Mutating a minibinder against a bacterial MoxR family ATPase

The target is a bacterial MoxR family ATPase, or possibly one domain of it: MELRETAWNLLKTVDQVILGKSGETREVLAAMLAGGHVLLEDIPGVGKTSLAVAFSRLLGFQWNRVQFTPDVLPSDLTGFSMYRRDTQTFEYQPGAVFCNLLLADEINRTSPKTQSALLEVMEERQVTVDGETREVPSPFFVIATQNPFGTAGTQMLPAAQVDRFMISLSLGYPDFENEIAMAKGEDAGTRAKKLEPQADIETFEEMRRQVKEVYMDDDLYEYIVKLMTATRESLYLEMGASPRGTLALVRMAKASAWLRGSDFVIPQDVKEQFSYVAKHRIILNGKARADGVAKEDVLRGILSTIRTPDFGRKKKHA

The starting minibinder is: DSEDEKYLKRQLADFRAQYIHEEFENPEEPLSDDQKEEKLRRYDAFLLRAYKHIRKLIREKRAAAQ

Backbone model:
Amino acid sequence: MELRETAWNLLKTVDQVILGKSGETREVLAAMLAGGHVLLEDIPGVGKTSLAVAFSRLLGFQWNRVQFTPDVLPSDLTGFSMYRRDTQTFEYQPGAVFCNLLLADEINRTSPKTQSALLEVMEERQVTVDGETREVPSPFFVIATQNPFGTAGTQMLPAAQVDRFMISLSLGYPDFENEIAMAKGEDAGTRAKKLEPQADIETFEEMRRQVKEVYMDDDLYEYIVKLMTATRESLYLEMGASPRGTLALVRMAKASAWLRGSDFVIPQDVKEQFSYVAKHRIILNGKARADGVAKEDVLRGILSTIRTPDFGRKKKHA
Amino acid sequence: DSEDEKYLKRQLADFRAQYIHEEFENPEEPLSDDQKEEKLRRYDAFLLRAYKHIRKLIREKRAAAQ
Repeated sequence: MELRETAWNLLKTVDQVILGKSGETREVLAAMLAGGHVLLEDIPGVGKTSLAVAFSRLLGFQWNRVQFTPDVLPSDLTGFSMYRRDTQTFEYQPGAVFCNLLLADEINRTSPKTQSALLEVMEERQVTVDGETREVPSPFFVIATQNPFGTAGTQMLPAAQVDRFMISLSLGYPDFENEIAMAKGEDAGTRAKKLEPQADIETFEEMRRQVKEVYMDDDLYEYIVKLMTATRESLYLEMGASPRGTLALVRMAKASAWLRGSDFVIPQDVKEQFSYVAKHRIILNGKARADGVAKEDVLRGILSTIRTPDFGRKKKHA
Repeated sequence: DSEDEKYLKRQLADFRAQYIHEEFENPEEPLSDDQKEEKLRRYDAFLLRAYKHIRKLIREKRAAAQ
């Protein structure tokens, strides 16, 4: 219980910095507790830097930001060997991934090679440079964004590549009052920089261990598989969510239950996380476009059609 | 019962009450008394499985800390 109170106080503090976004900031913390990376489906100018700073300061994380442009190379992420004149040897220079929290801004604006380097580090939690393998710091999380309004030739990453992000969500524009505060120079970034730690990495890792211990009934595993299978059978989808999405929904449901103060998952935890897990993992087909059907409509329809578990089916009477 | 086991029992009671409220008091379609009884019996079976599992984990952790 004490660790949950620490998490709740942390979220309360974030809510005072990132105004009007308590649902979204809660989901980002849930994803980190679940051990996953986050894709923000956002426009420029939202509070994503302030979010990364706030969580990093409150949790005692080292954080880095990379603004992706065509000029960003894999070696900017992974590091490289540099010749040292004083020793007449090559010395490794760590890249941007050597942190606990990486804000990876507009990842679709760089080359496929640099994109692949990021996605590989996210999966492997290590880099290999000149035959030498080095682990990134632990814990390691990426919060990434894509820019849909880039220059000609800029493309969104395919769903198969973004499948490595546990969830996707949108922070959206600031609300009216927060935008007034920004105009006055009292923006979220200024407030985030003043935050003092409320936890450390060791405390955060214990929270993660407790999340993993949250009970999930076999009927809830079955429900999750039914939901994810329905994305593969939908008449509106060209591509459904992969089995990686199934694992993500299990983990997110446990994190949701833990943050709710529970030691076990209920069907509502699964339902609340389904869209965050599935939306970036699916591709609409031509029928959906012709009928004006959005991804949200498909996912909502799946939740409506797939019944929550009928727990404890009768056994044969002896 | 430990404090963790007492908290667990309170959680289960709270979620049972929430299930009754959500499923029986505002259903999209009316449920018969027989349907309500069957749904609650199934939910109670789920809660019992959760209770037994978590209680076992609590007791194993307590024993290992000795």

Nothing here is measured in a laboratory; all structures and changes in binding are computed predictions.

What happens with F46K/H53Y, given that the binder's F46 rests against target residues D217, L220, F264 and F311, and its H53 against Y215? Predicted affinity decreases sharply from the starting design, which remains the reference. The mutant cannot be placed reliably on the target. A charged lysine probably suits the largely hydrophobic site poorly, though H53Y may contribute.

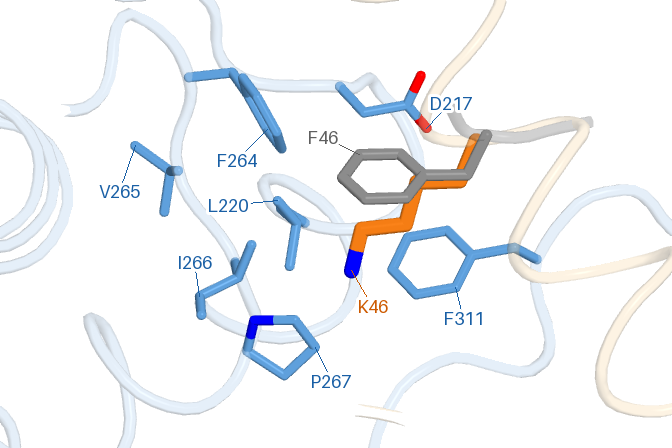
F46K is overlaid on the reference pose near target D217, L220, F264 and F311, with the old side chain gray, the new one orange and target residues blue. These views use one predicted model apiece and draw its polar contacts as dashes; some don't hold up in repeat predictions, and the text doesn't count them.

How about E38D/I54R in the binder's second helix, where E38 has no lasting partner and I54 touches the target's Y215, D263 and F264? This mutant is predicted to bind more weakly. R54 forms a salt bridge with D263 but leaves the aromatic rings, while D38 stays free. Even with another new bridge, from binder K39 to target D310, charge pairing seems not to repay the lost packing.

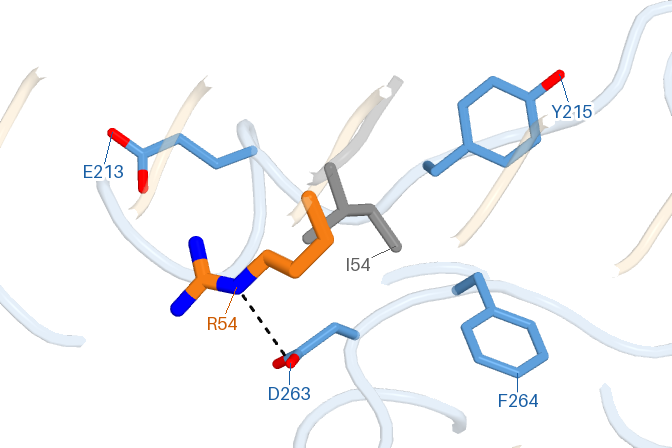
I54R is shown with target E213, Y215, D263 and F264.

The binder's Y43 leans on target F311, and its A50 on Y215 and F264. What does Y43M/A50Y do? It brings a large decrease in predicted affinity, and no dependable bound arrangement emerges. Tyrosine may be too bulky for the alanine's place, but this pair alone cannot separate the mutations.

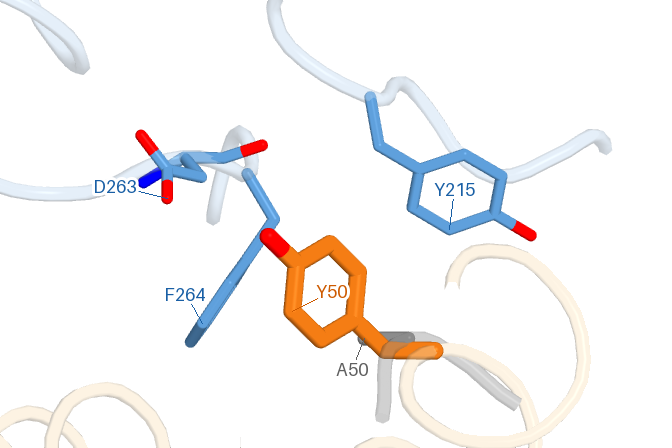
A50Y, from the double mutant, appears beside target Y215, D263 and F264.

And A50Y alone, changing only the methyl group facing the target's Y215 and F264? Again the binder is predicted to bind far more weakly, with no reliable placement. A50Y is thus enough for the loss, probably because the helix lies too close to the target to admit a ring.

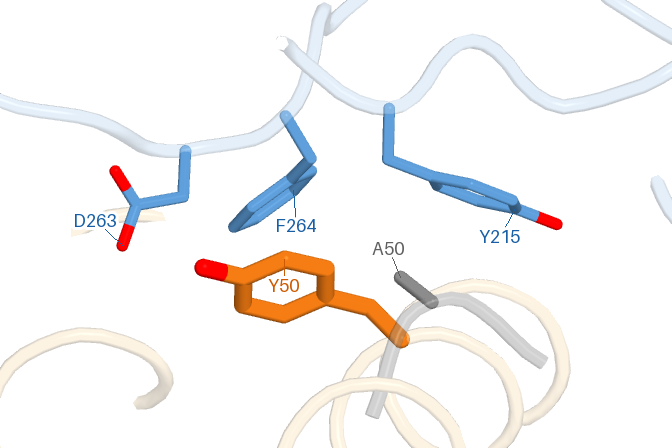
The single mutation A50Y appears beside target Y215, D263 and F264.

What follows from E38W/A45Y, when the binder's E38 is unengaged and its A45 only grazes target G312? Predicted affinity is essentially unchanged, and the reference stays. W38 meets target D310 and Y45 settles against G312. Meanwhile, binder R42 loses its salt bridge to D310, escapes the like charge of target R313 and hydrogen bonds to the F311 backbone. These gains and losses may cancel.

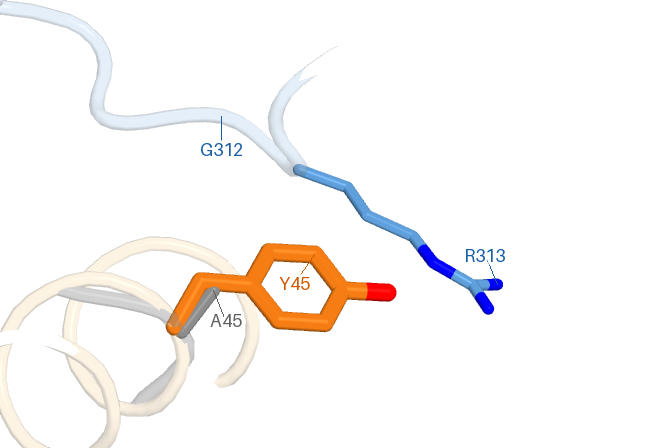
A45Y is drawn with target G312 and R313.

In the binder's first helix, Q11 hydrogen bonds to the side chain and backbone of target D263. How does the similarly shaped glutamate of Q11E compare? Predicted affinity decreases. E11 holds no stable contact, and binder Y7 and I54 slip off target M1 and Y215, respectively. Glutamate lacks the amide's hydrogen bond donor and is probably repelled by the aspartate.

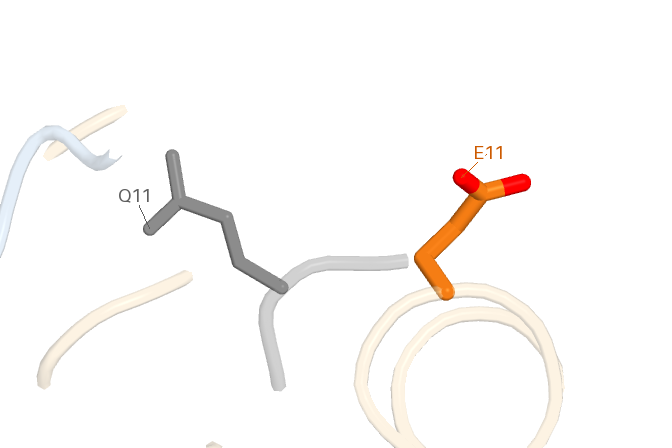
Q11E is shown with the reference overlaid on the mutant's pose and no target residue near enough to draw.

What of F15Y/R42N? The binder's F15 touches target R260, S262, F264 and I266, while its R42 lies along D310, F311 and G312, pairing with D310 but sitting near the positive R313. Predicted affinity increases, and this mutant becomes the reference. Y15 leaves I266 and hydrogen bonds to R260; N42 keeps F311 and G312 but gives up D310. The added hydrogen bond, relief of charge repulsion, or both could be responsible.

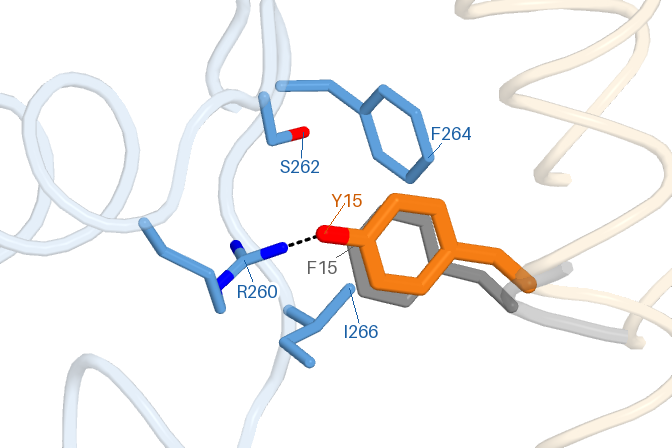
F15Y is shown among target R260, S262, F264 and I266.

Where does Q11V/Y15F lead, now that the binder's Q11 hydrogen bonds to the target's G261 backbone and its Y15 to R260? The mutant is predicted to bind more weakly. V11 disengages, F15 retains only S262 and F264, and binder I54 loses target Y215. Neither new side chain can hydrogen bond, a plausible cause, although their shares are unknown.

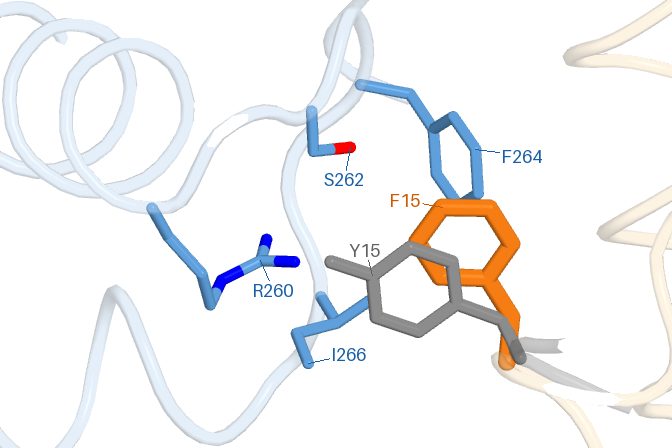
Y15F is shown among target R260, S262, F264 and I266.

The binder's L12 and F46 both touch target F264, with F46 also reaching D217, L220 and F311. How does L12F/F46I fare? Predicted affinity decreases steeply. F12 still meets F264, but I46 touches only D217, D219 and L220, and the binder shifts, its E22 and E23 finding target Q268 and K271. A shorter side chain at 46 may fail to span the target's aromatic rings, or extra bulk at 12 may displace the binder.

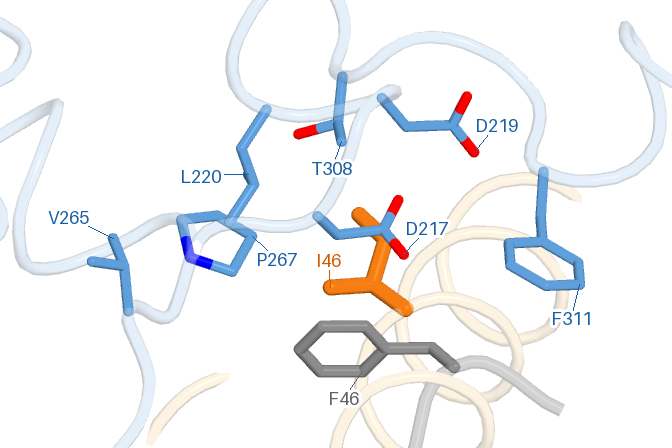
F46I is drawn with target residues including D217, D219, L220 and F311.

What would you expect of R49L, which replaces a binder arginine that forms salt bridges with target D217 and D219 but also presses against the positive R313? The mutant is predicted to bind much more weakly. L49 lies against target F311, and neighboring contacts rearrange. Pairing with the acidic residues appears to be worth far more than avoiding R313.

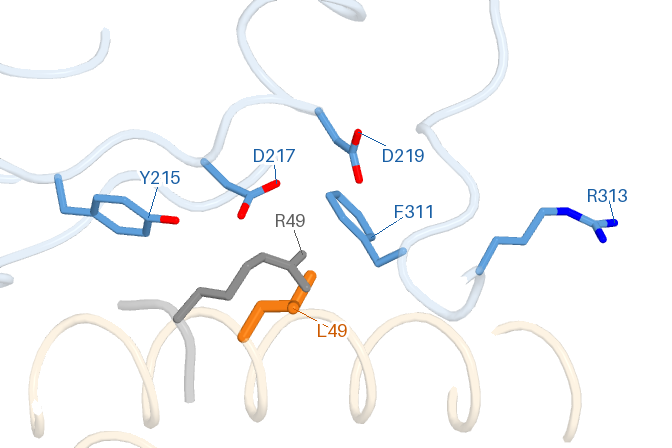
R49L appears with target Y215, D217, D219, F311 and R313.

How does the binder respond to L12W/N42I, where L12 contacts target F264 and N42 contacts F311 and G312? Its predicted affinity decreases greatly, and its position on the target becomes uncertain. Tryptophan might crowd F264, but there are no trustworthy contacts to show which mutation matters.

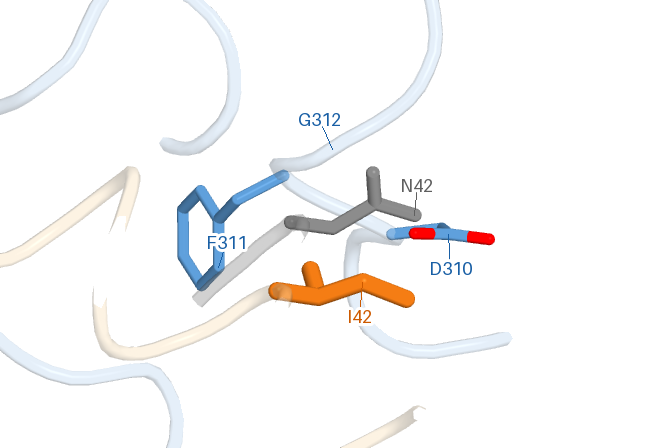
N42I is shown beside target D310, F311 and G312.

What if Y43S removes the binder ring that rests on target F311? This mutant is predicted to bind more tightly and becomes the reference. S43 makes no lasting contact. Elsewhere, binder Q11 gains hydrogen bonds to target S262 and D263, while binder Y15 lets go of R260 and S262. The smaller residue may let the helices settle differently, though its own contacts do not explain the gain.

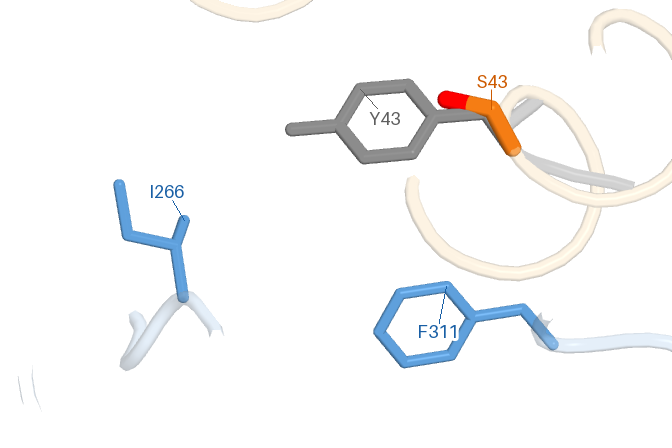
Y43S is drawn with target I266 and F311.

With the binder's L12 against target F264 and its K61 in a salt bridge with E213, what comes of L12Y/K61D? The decrease in predicted affinity is large. Y12 keeps touching F264, D61 puts a negative charge beside E213, and binder Q11 trades its bonds to target S262 and D263 for the G261 backbone. Repulsion is a likely cause, possibly compounded by the larger residue at 12.

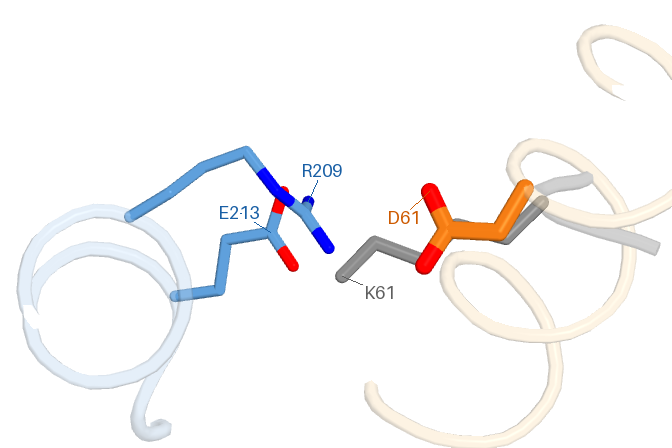
K61D appears near target R209 and E213.

What is the effect of L47V, which shortens a binder leucine touching target F264? The mutant is predicted to bind more weakly. V47 has no consistent contact, suggesting that valine, though also hydrophobic, cannot reach the ring.

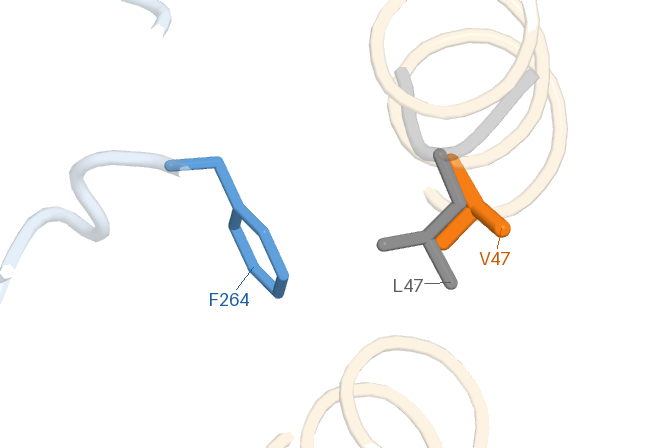
L47V is shown with target F264.

The best design in the series carries F15Y/R42N/Y43S and is predicted to bind far more tightly than the start: DSEDEKYLKRQLADYRAQYIHEEFENPEEPLSDDQKEEKLRNSDAFLLRAYKHIRKLIREKRAAAQ

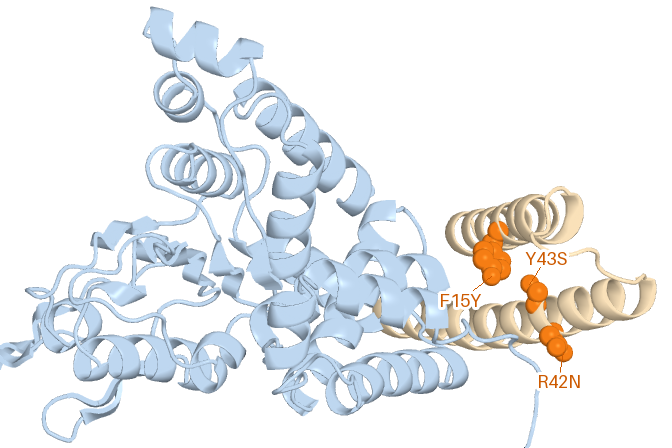
The final complex shows the target in pale blue and the binder in pale orange, with the F15Y/R42N/Y43S side chains as orange spheres.

The predictions favor a close hydrophobic fit around target F264, supplied by binder L12, Y15, F46, L47, A50 and I54. That means a small residue at 50, leucine's reach at 47, a nonpolar side chain at 54 and, judging from double mutants, leucine at 12 and phenylalanine at 46. Around this core, they favor an amide at binder position 11 for target S262 and D263, a positive charge at 49 for D217 and D219, and probably another at 61 for E213. In the binder, Y15 and N42 are favored as a pair, and serine is preferred to tyrosine at 43. The changes to avoid are bulk at 50, charge within the hydrophobic core, loss of the arginine at 49, and acidic side chains facing the target's D263 or E213.